Refining a nanobody against a phage tail assembly protein

The target is a phage tail assembly protein from Eubacteriales, or possibly one domain of it. Its binding site is a largely hydrophobic patch of helices, bordered by a polar, acidic loop.

Target sequence: MYQEISLRLNDGSEQKFPFLATGTTAYRYKQVFHQDLMILLNKMENSEDDQTDMTVGDKLAFIMNAQAEKKDMNRLNVDAFLTWADQFDGAELFLHMQEFVTLYLGSRRTTSKPKKEAAQLKGK

The binder is a nanobody of 121 residues, numbered sequentially along the chain rather than by an antibody scheme.

Starting sequence: QVQLVESGGGLVQAGGSLRLSCAASGFTGKILFVHWYRQAPGKEREWVAAIVVPNGETHYADSVKGRFTISRDNAKNTVYLQMNSLKPEDTAVYYCNVVTMERGLKMYEYWGQGTQVTVSS

This is the structural model for those sequences.
């Protein structure tokens, strides 16, 4: 599943970045970060405590960008992630977390799909 | 029924303070993030601040760091934006934005109608 997302660089300019989620996204996430992507996402759904890891979106975005740009997956590591993430304002990736998670979940043929609704529903 | 109600906007002199409120009700999922955005006339909507509800982390746009504070009252499901040292450049409609996670890893985004903040020089 492919999407382009406009991200603001540190110089204030915006650039479209490609993102690709595939059947190997979760495997590559674990290979690079040594964490299980689906366990982390399920903790976001179920956890009420301060143990929720909010960096999952940034790391997922890195993997999906690397896949879309056809980067050498054997060279992906934490240092490459940090170098890639440093292009952006400190909150930029966090602000797009919903788009990254939705893109990944949409690539899975599971029982759930993302939905969006307007927050202000007058008279309803 | 989901409702987001912003309040606390108004007219204030430069250097003054306002506190915005975003009261959330009717949500069935877990609230993950609450953002404040603002939109000045003729400009695109811009992000201002965020709170990560589960762990309390806060994030700010550079233009408001040190002047604005986002906080949450867990008991009331209400998020505040304390705005100090206001400048004419802060004049905008301020929007509350809520991101939820529901069963099956479904994420939803909700917007309030906005509250006007006007800062006179």
């Amino acid at each position: 599943m492919y999407q382009e997302i406009s991200l603001r660089l540190n110089d204030g300019s915006e650039q479209k970045f490609p993102f690709l989620a595939t059947g190997t996204t979760a495997y590559r996430y674990k290979q690079v970060f040594h964490q299980d992507l689906m366990i982390l996402l399920n903790k976001m759904e179920n956890s009420e405590d301060d143990q929720t890891d909010m960096t999952v979106g940034d790391k997922l975005a890195f993997i999906m960008n690397a896949q879309a740009e056809k980067k050498d997956m054997n060279r992906l590591n934490v240092d490459a992630f940090l170098t890639w993430a440093d292009q952006f304002d400190g909150a930029e990736l966090f602000l797009h977390m919903q788009e990254f998670v939705t893109l990944y979940l949409g690539s899975r043929r599971t029982t759930s799909k993302p939905k969006k609704e307007a927050a202000q529903l007058k008279g309803k | 029924q989901v409702q987001l109600v912003e309040s606390g906007g108004g007219l204030v002199q430069a250097g003054g303070s306002l506190r915005l409120s975003c009261a959330a009700s009717g949500f069935t999922g877990k609230i993950l993030f609450v953002h404040w955005y603002r939109q000045a006339p003729g400009k695109e909507r811009e992000w201002v601040a965020a709170i990560v509800v589960p762990n309390g982390e806060t994030h700010y746009a550079d233009s408001v760091k040190g002047r604005f504070t986002i906080s949450r009252d867990n008991a009331k499901n209400t998020v505040y934006l304390q705005m100090n040292s206001l400048k004419p450049e802060d004049t905008a409609v301020y929007y509350c934005n809520v991101v939820t996670m529901e069963r099956g890893l479904k994420m939803y985004e909700y917007w309030g109608q906005g509250t006007q903040v006007t800062v006179s020089s």

All structures and outcomes here are computed, and none has experimental support. At the start, the binder's F33, H35, A50, V52 and H59 gather around target F94, while its CDR3 loop lies across target L41, M44, E45, Q98 and V101. Substitutions always refer to the binder.

True or false: is F33Q/N55L/Y110W predicted to bind less tightly than the starting design? True, and it is set aside. In CDR1, F33 rests against target M54, F94 and M97, whereas glutamine reaches only F94. Binder positions 55 and 110 merely graze the target before and after. Losing the ring's hydrophobic contacts is the likeliest cause, though the three substitutions cannot be separated.

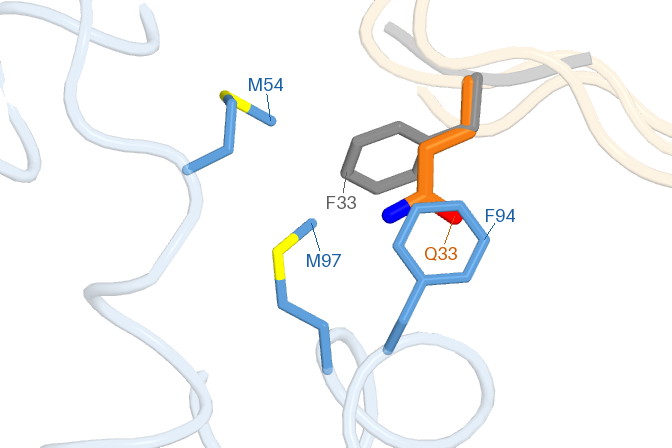
F33Q beside target M54, F94 and M97, with the old side chain gray, the new one orange and the target's residues blue. Only one of the repeated predictions is pictured each time, with dashes for its possible hydrogen bonds; some don't hold up in repeat predictions, and the text doesn't count them.

True or false: would P54S be expected to outperform the starting design? False, the two roughly tie, so proline stays. This CDR2 position gives up its contact with target M54 for a hydrogen bond to target T52, and the binder shifts. The polar gain may simply offset the hydrophobic loss.

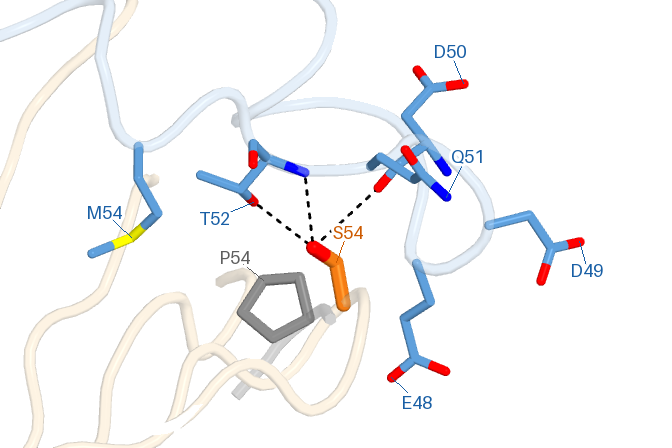
P54S with target residues E48 through T52 and M54.

Would dropping K30R mean missing a better predicted binder? Yes, it improves the prediction and becomes the best design so far. The CDR1 lysine hydrogen-bonds to the backbone of target M44 and S47. Arginine bonds to the backbone of target K43, M44, N46 and D49, adds a bond to T52, and lies against N46 and S47. Its broad guanidinium group has several hydrogen-bond donors, which probably suits the backbone oxygens exposed where the target's helix turns into a loop.

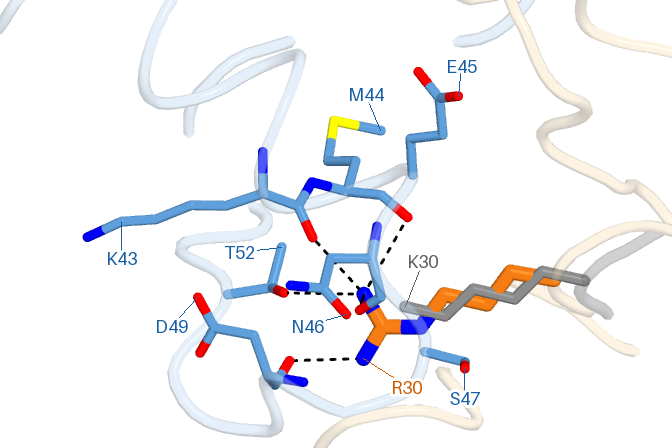
K30R with target residues K43 through S47, D49 and T52.

Is M107F a stronger or weaker predicted binder than the best design so far? Stronger, and it is carried forward with K30R. The CDR3 methionine touches target Q98 and V101, and phenylalanine keeps both while also reaching M44. Elsewhere, binder V99 gains a contact with target Q98 and binder Y108 loses one with target P114. A wide, rigid ring seems to fill the space between these helices better than a flexible chain.

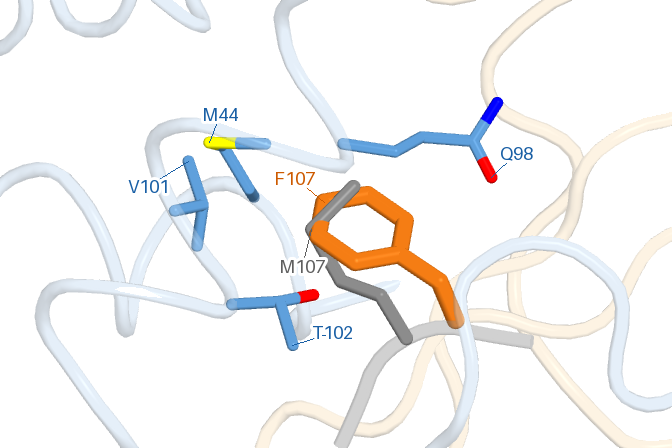
M107F among target M44, Q98, V101 and T102.

Does the prediction class I31V as affinity-enhancing, affinity-reducing or affinity-neutral? Neutral, so isoleucine remains. Although this CDR1 residue is next to the binder's R30, neither side chain makes lasting contact with the target, and removing a methyl group appears to matter little.

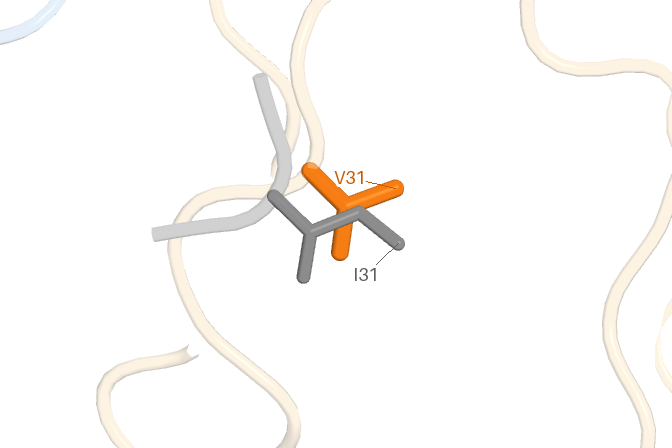
I31V, with no target residue near enough to be drawn.

True or false: is F33Y predicted to bind less tightly than the best design so far? True, by a wide margin. Tyrosine still touches target F94 but trades M54 and M97 for L95, whose backbone it hydrogen-bonds. Binder H35 and A50 lose hold of target F94, and binder R30 loses its bond to target K43. The added hydroxyl seems to fit poorly in this hydrophobic spot, moving the ring at its neighbors' expense.

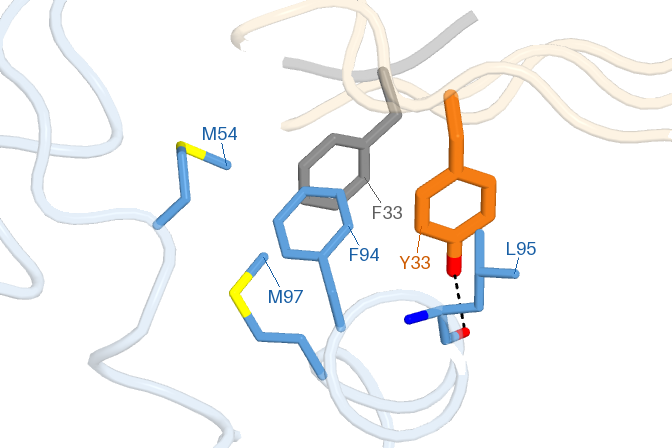
F33Y beside target M54, F94, L95 and M97.

True or false: would L32W be expected to outperform the best design so far? False, it falls far short. The CDR1 leucine sits against target M44, and tryptophan touches both M44 and T52. The binder shifts, its L105 picks up target M44 and V101, and its R30 exchanges a backbone bond to target K43 for one to E45. Despite the new contacts, the large ring probably pushes the binder out of a better fit.

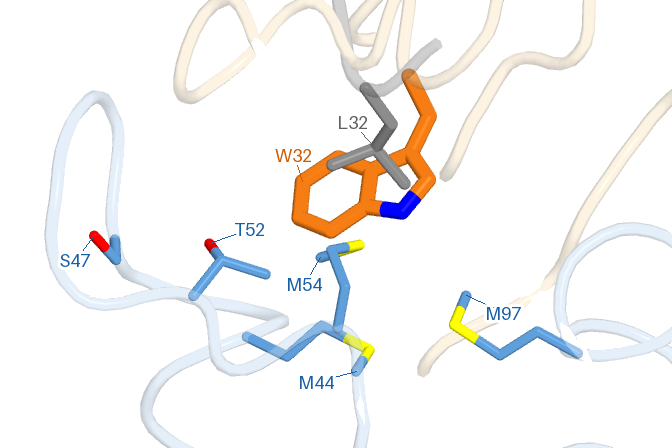
L32W with target M44, S47, T52, M54 and M97.

Would leaving out K106S cost us a better predicted binder? No, it does about as well, and lysine is retained. This CDR3 lysine leans on target S112, outside the main site. Serine only brushes target K113, while binder Y108 gains a contact with target K116. These peripheral contacts seem to count for little.

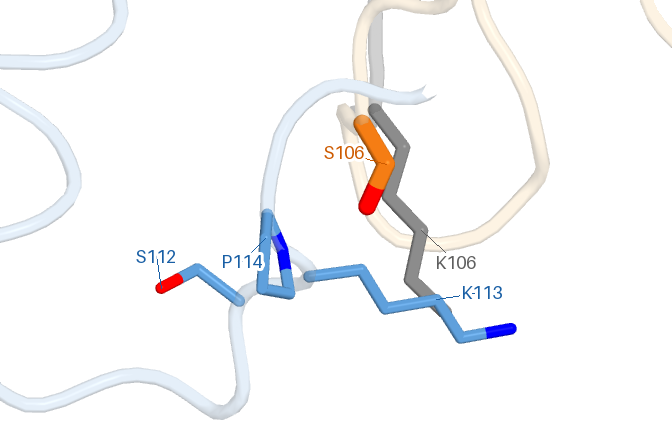
K106S near target S112, K113 and P114.

Is R30Y/N55Q/E109L predicted to be a stronger or weaker binder than the best design so far? Much weaker. The mutant has no reliable modelled position on the target, so its contacts cannot be read. Binder N55 and E109 made only glancing contact, whereas R30 bonded to target K43, M44 and T52. Tyrosine could hardly reproduce that network, making it the main suspect without proving it responsible.

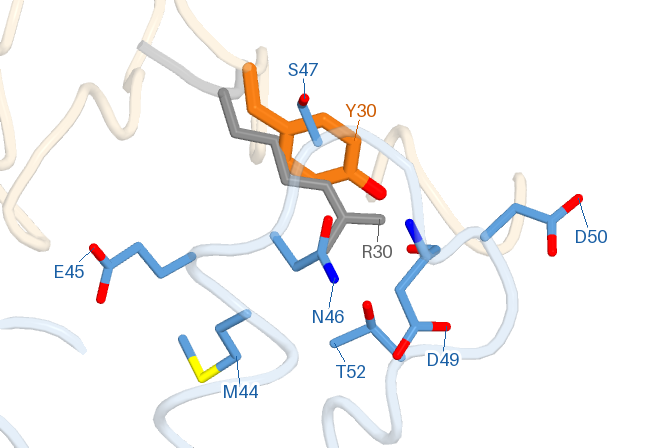
R30Y laid onto the earlier design's pose, with target residues M44 through S47, D49, D50 and T52.

Is H59I/E102K/E109K expected to enhance affinity, reduce it or leave it alone? Reduce it, sharply. In CDR2, isoleucine touches target A91 and F94 just as histidine did. In CDR3, position 102 still skims target E45, and position 109 goes from skimming target K116, E117 and Q120 to skimming Q98. The binder shifts, bringing its P54 against target T52. These modest changes do not explain so large a decline.

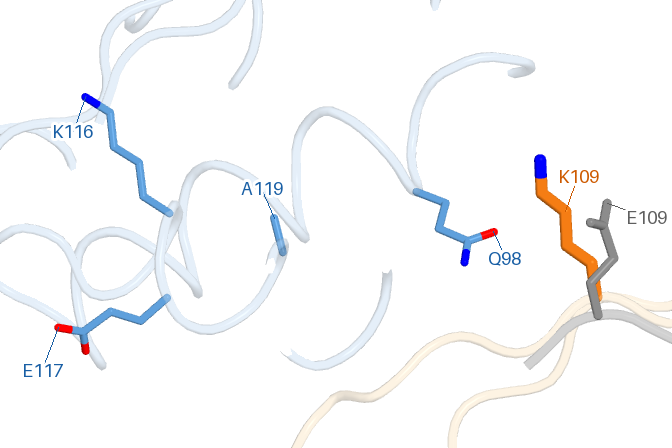
E109K with target Q98, K116, E117 and A119.

True or false: is H59F/Y108K/E109N predicted to bind less tightly than the best design so far? False, it is predicted to bind more tightly, and all three substitutions join K30R/M107F. Phenylalanine keeps histidine's contacts with target A91 and F94, offering them a less polar ring. Position 108 lets go of target A119, while asparagine at 109 replaces glutamate's glancing contacts with a hydrogen bond to target Q98. The ring and the new bond are both plausible contributors, but neither is tested alone.

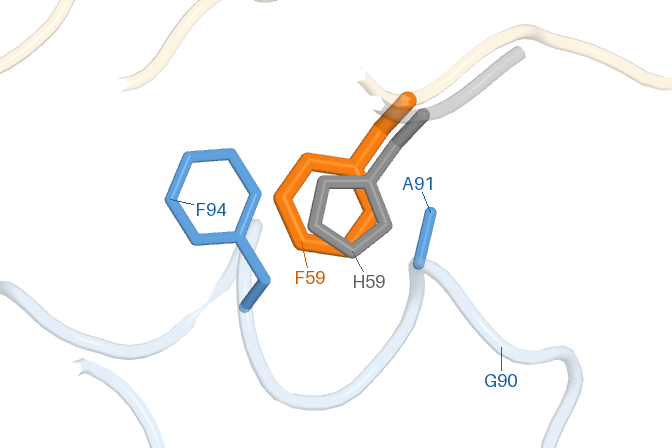
H59F beside target G90, A91 and F94.

True or false: would L32G/P54H/F107T be expected to outperform the best design so far? False, it does far worse, and no dependable complex emerges. Binder L32 and F107 both covered target M44, with F107 also meeting Q98 and V101, while binder P54 only skirted the acidic loop. Glycine and threonine probably leave too little hydrophobic surface there, though histidine may share the blame.

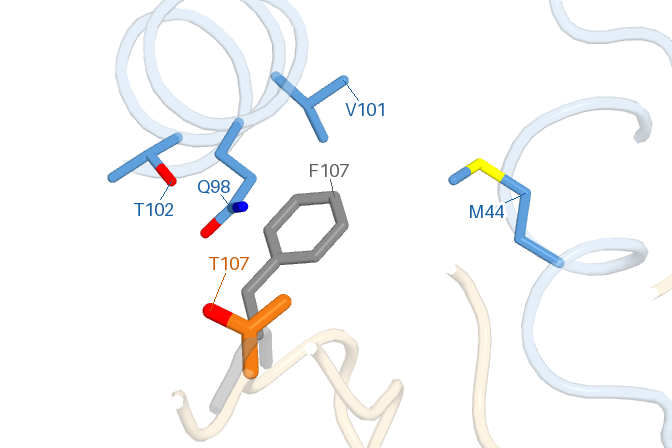
F107T laid onto the earlier design's pose, among target M44, Q98, V101 and T102.

Would passing over L32F mean missing a better predicted binder? No, predicted binding declines. Phenylalanine adds target T52 and M54 to leucine's contact with M44. However, binder F33 loses target M97, binder F107 loses target M44, and binder R30 swaps its backbone bond to target K43 for one to S47. As with tryptophan, extra bulk here appears to unsettle the surrounding contacts.

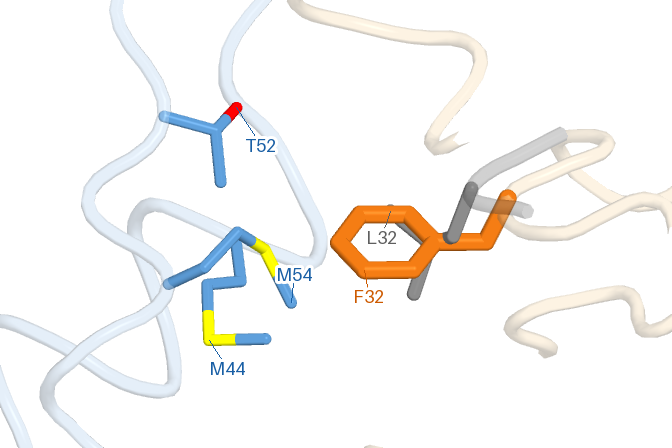
L32F beside target M44, T52 and M54.

Is P54R a stronger or weaker predicted binder than the best design so far? Weaker. Proline now only grazes target D49, D50 and T52. Arginine lies along target D49 and D50, bonds to the backbone of E48 and D49, and forms a salt bridge with D50. Meanwhile, binder N55 loses its backbone bond to target T52. That loss may matter, and an exposed salt bridge may repay little of the cost of holding a long side chain still.

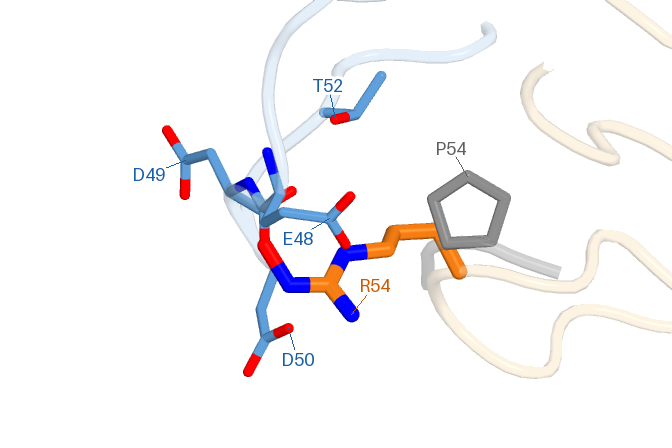
P54R with target E48, D49, D50 and T52.

Does the prediction make F33G/N55F/E102Y affinity-enhancing, affinity-reducing or affinity-neutral? Strongly reducing, with no trustworthy placement of the binder. Glycine removes the ring that met target M54, F94 and M97, and phenylalanine lacks the amide of N55, which bonded to the backbone of target T52. Binder E102 had only a faint contact with target E45. Given F33Y, the missing ring is a reasonable suspect, but its effect is not isolated.

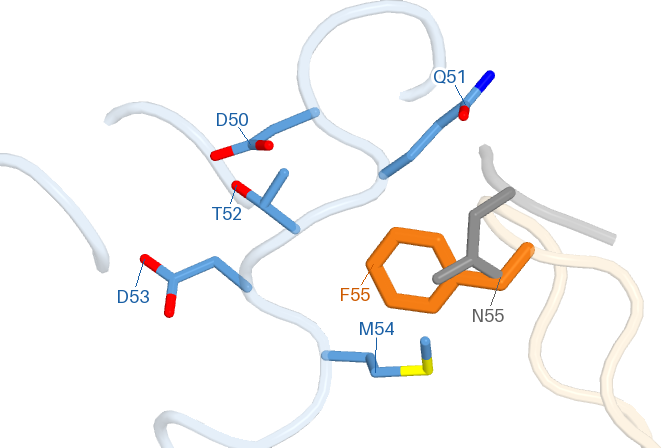
N55F with target residues D50 through M54.

True or false: is L32R/F33P/N109D predicted to bind less tightly than the best design so far? True, far less, and again the complex is too uncertain to interpret. The mutant puts a charge at the position that met target M44, removes the ring beside target F94, and turns the amide bonded to target Q98 into an acid. Proline may also distort CDR1. Any of these could contribute.

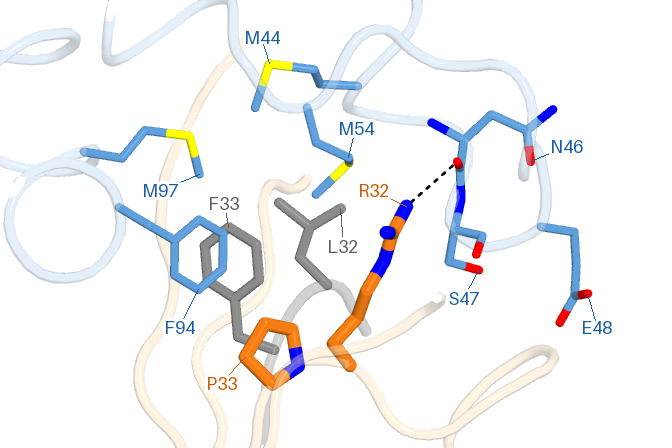
F33P and L32R with target M44, N46, S47, E48, M54, F94 and M97.

The best design overall is K30R/H59F/M107F/Y108K/E109N. It is predicted to bind far better than the starting design, and its interface is modelled with confidence.

Final sequence: QVQLVESGGGLVQAGGSLRLSCAASGFTGRILFVHWYRQAPGKEREWVAAIVVPNGETFYADSVKGRFTISRDNAKNTVYLQMNSLKPEDTAVYYCNVVTMERGLKFKNYWGQGTQVTVSS

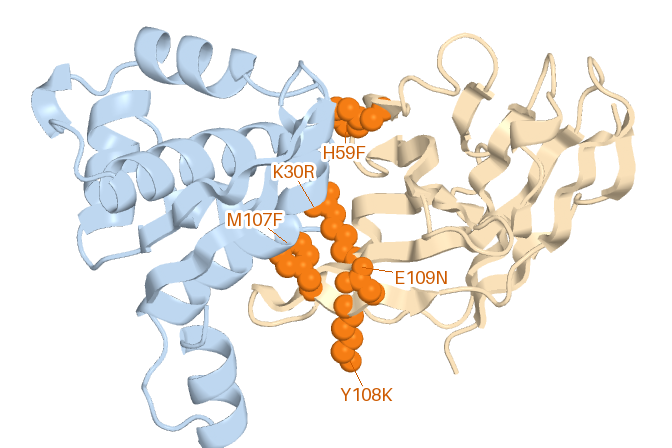
The final complex, with the target pale blue, the binder pale orange and the side chains that differ from the start as orange spheres.

The predictions favor a snug hydrophobic center with hydrogen bonds around its edge. On the binder, they favor arginine at 30 for the target's exposed backbone, leucine at 32 against target M44, phenylalanine at 33 against target M54, F94 and M97, and phenylalanine at 107 across target M44, Q98 and V101. Phenylalanine at 59 beside target F94 and asparagine at 109 bonded to target Q98 also look suitable, though their support comes only as a package with Y108K. Binder positions 31, 54 and 106 tolerate valine, serine and serine respectively, without gain.

The predictions argue against aromatic bulk at binder position 32, a hydroxyl on the ring at 33, and arginine at 54. Combinations that strip away the side chains at 30, 33 or 107 also fare badly. On this target, a new contact is a poor bargain in the models when it displaces those the neighboring residues already make.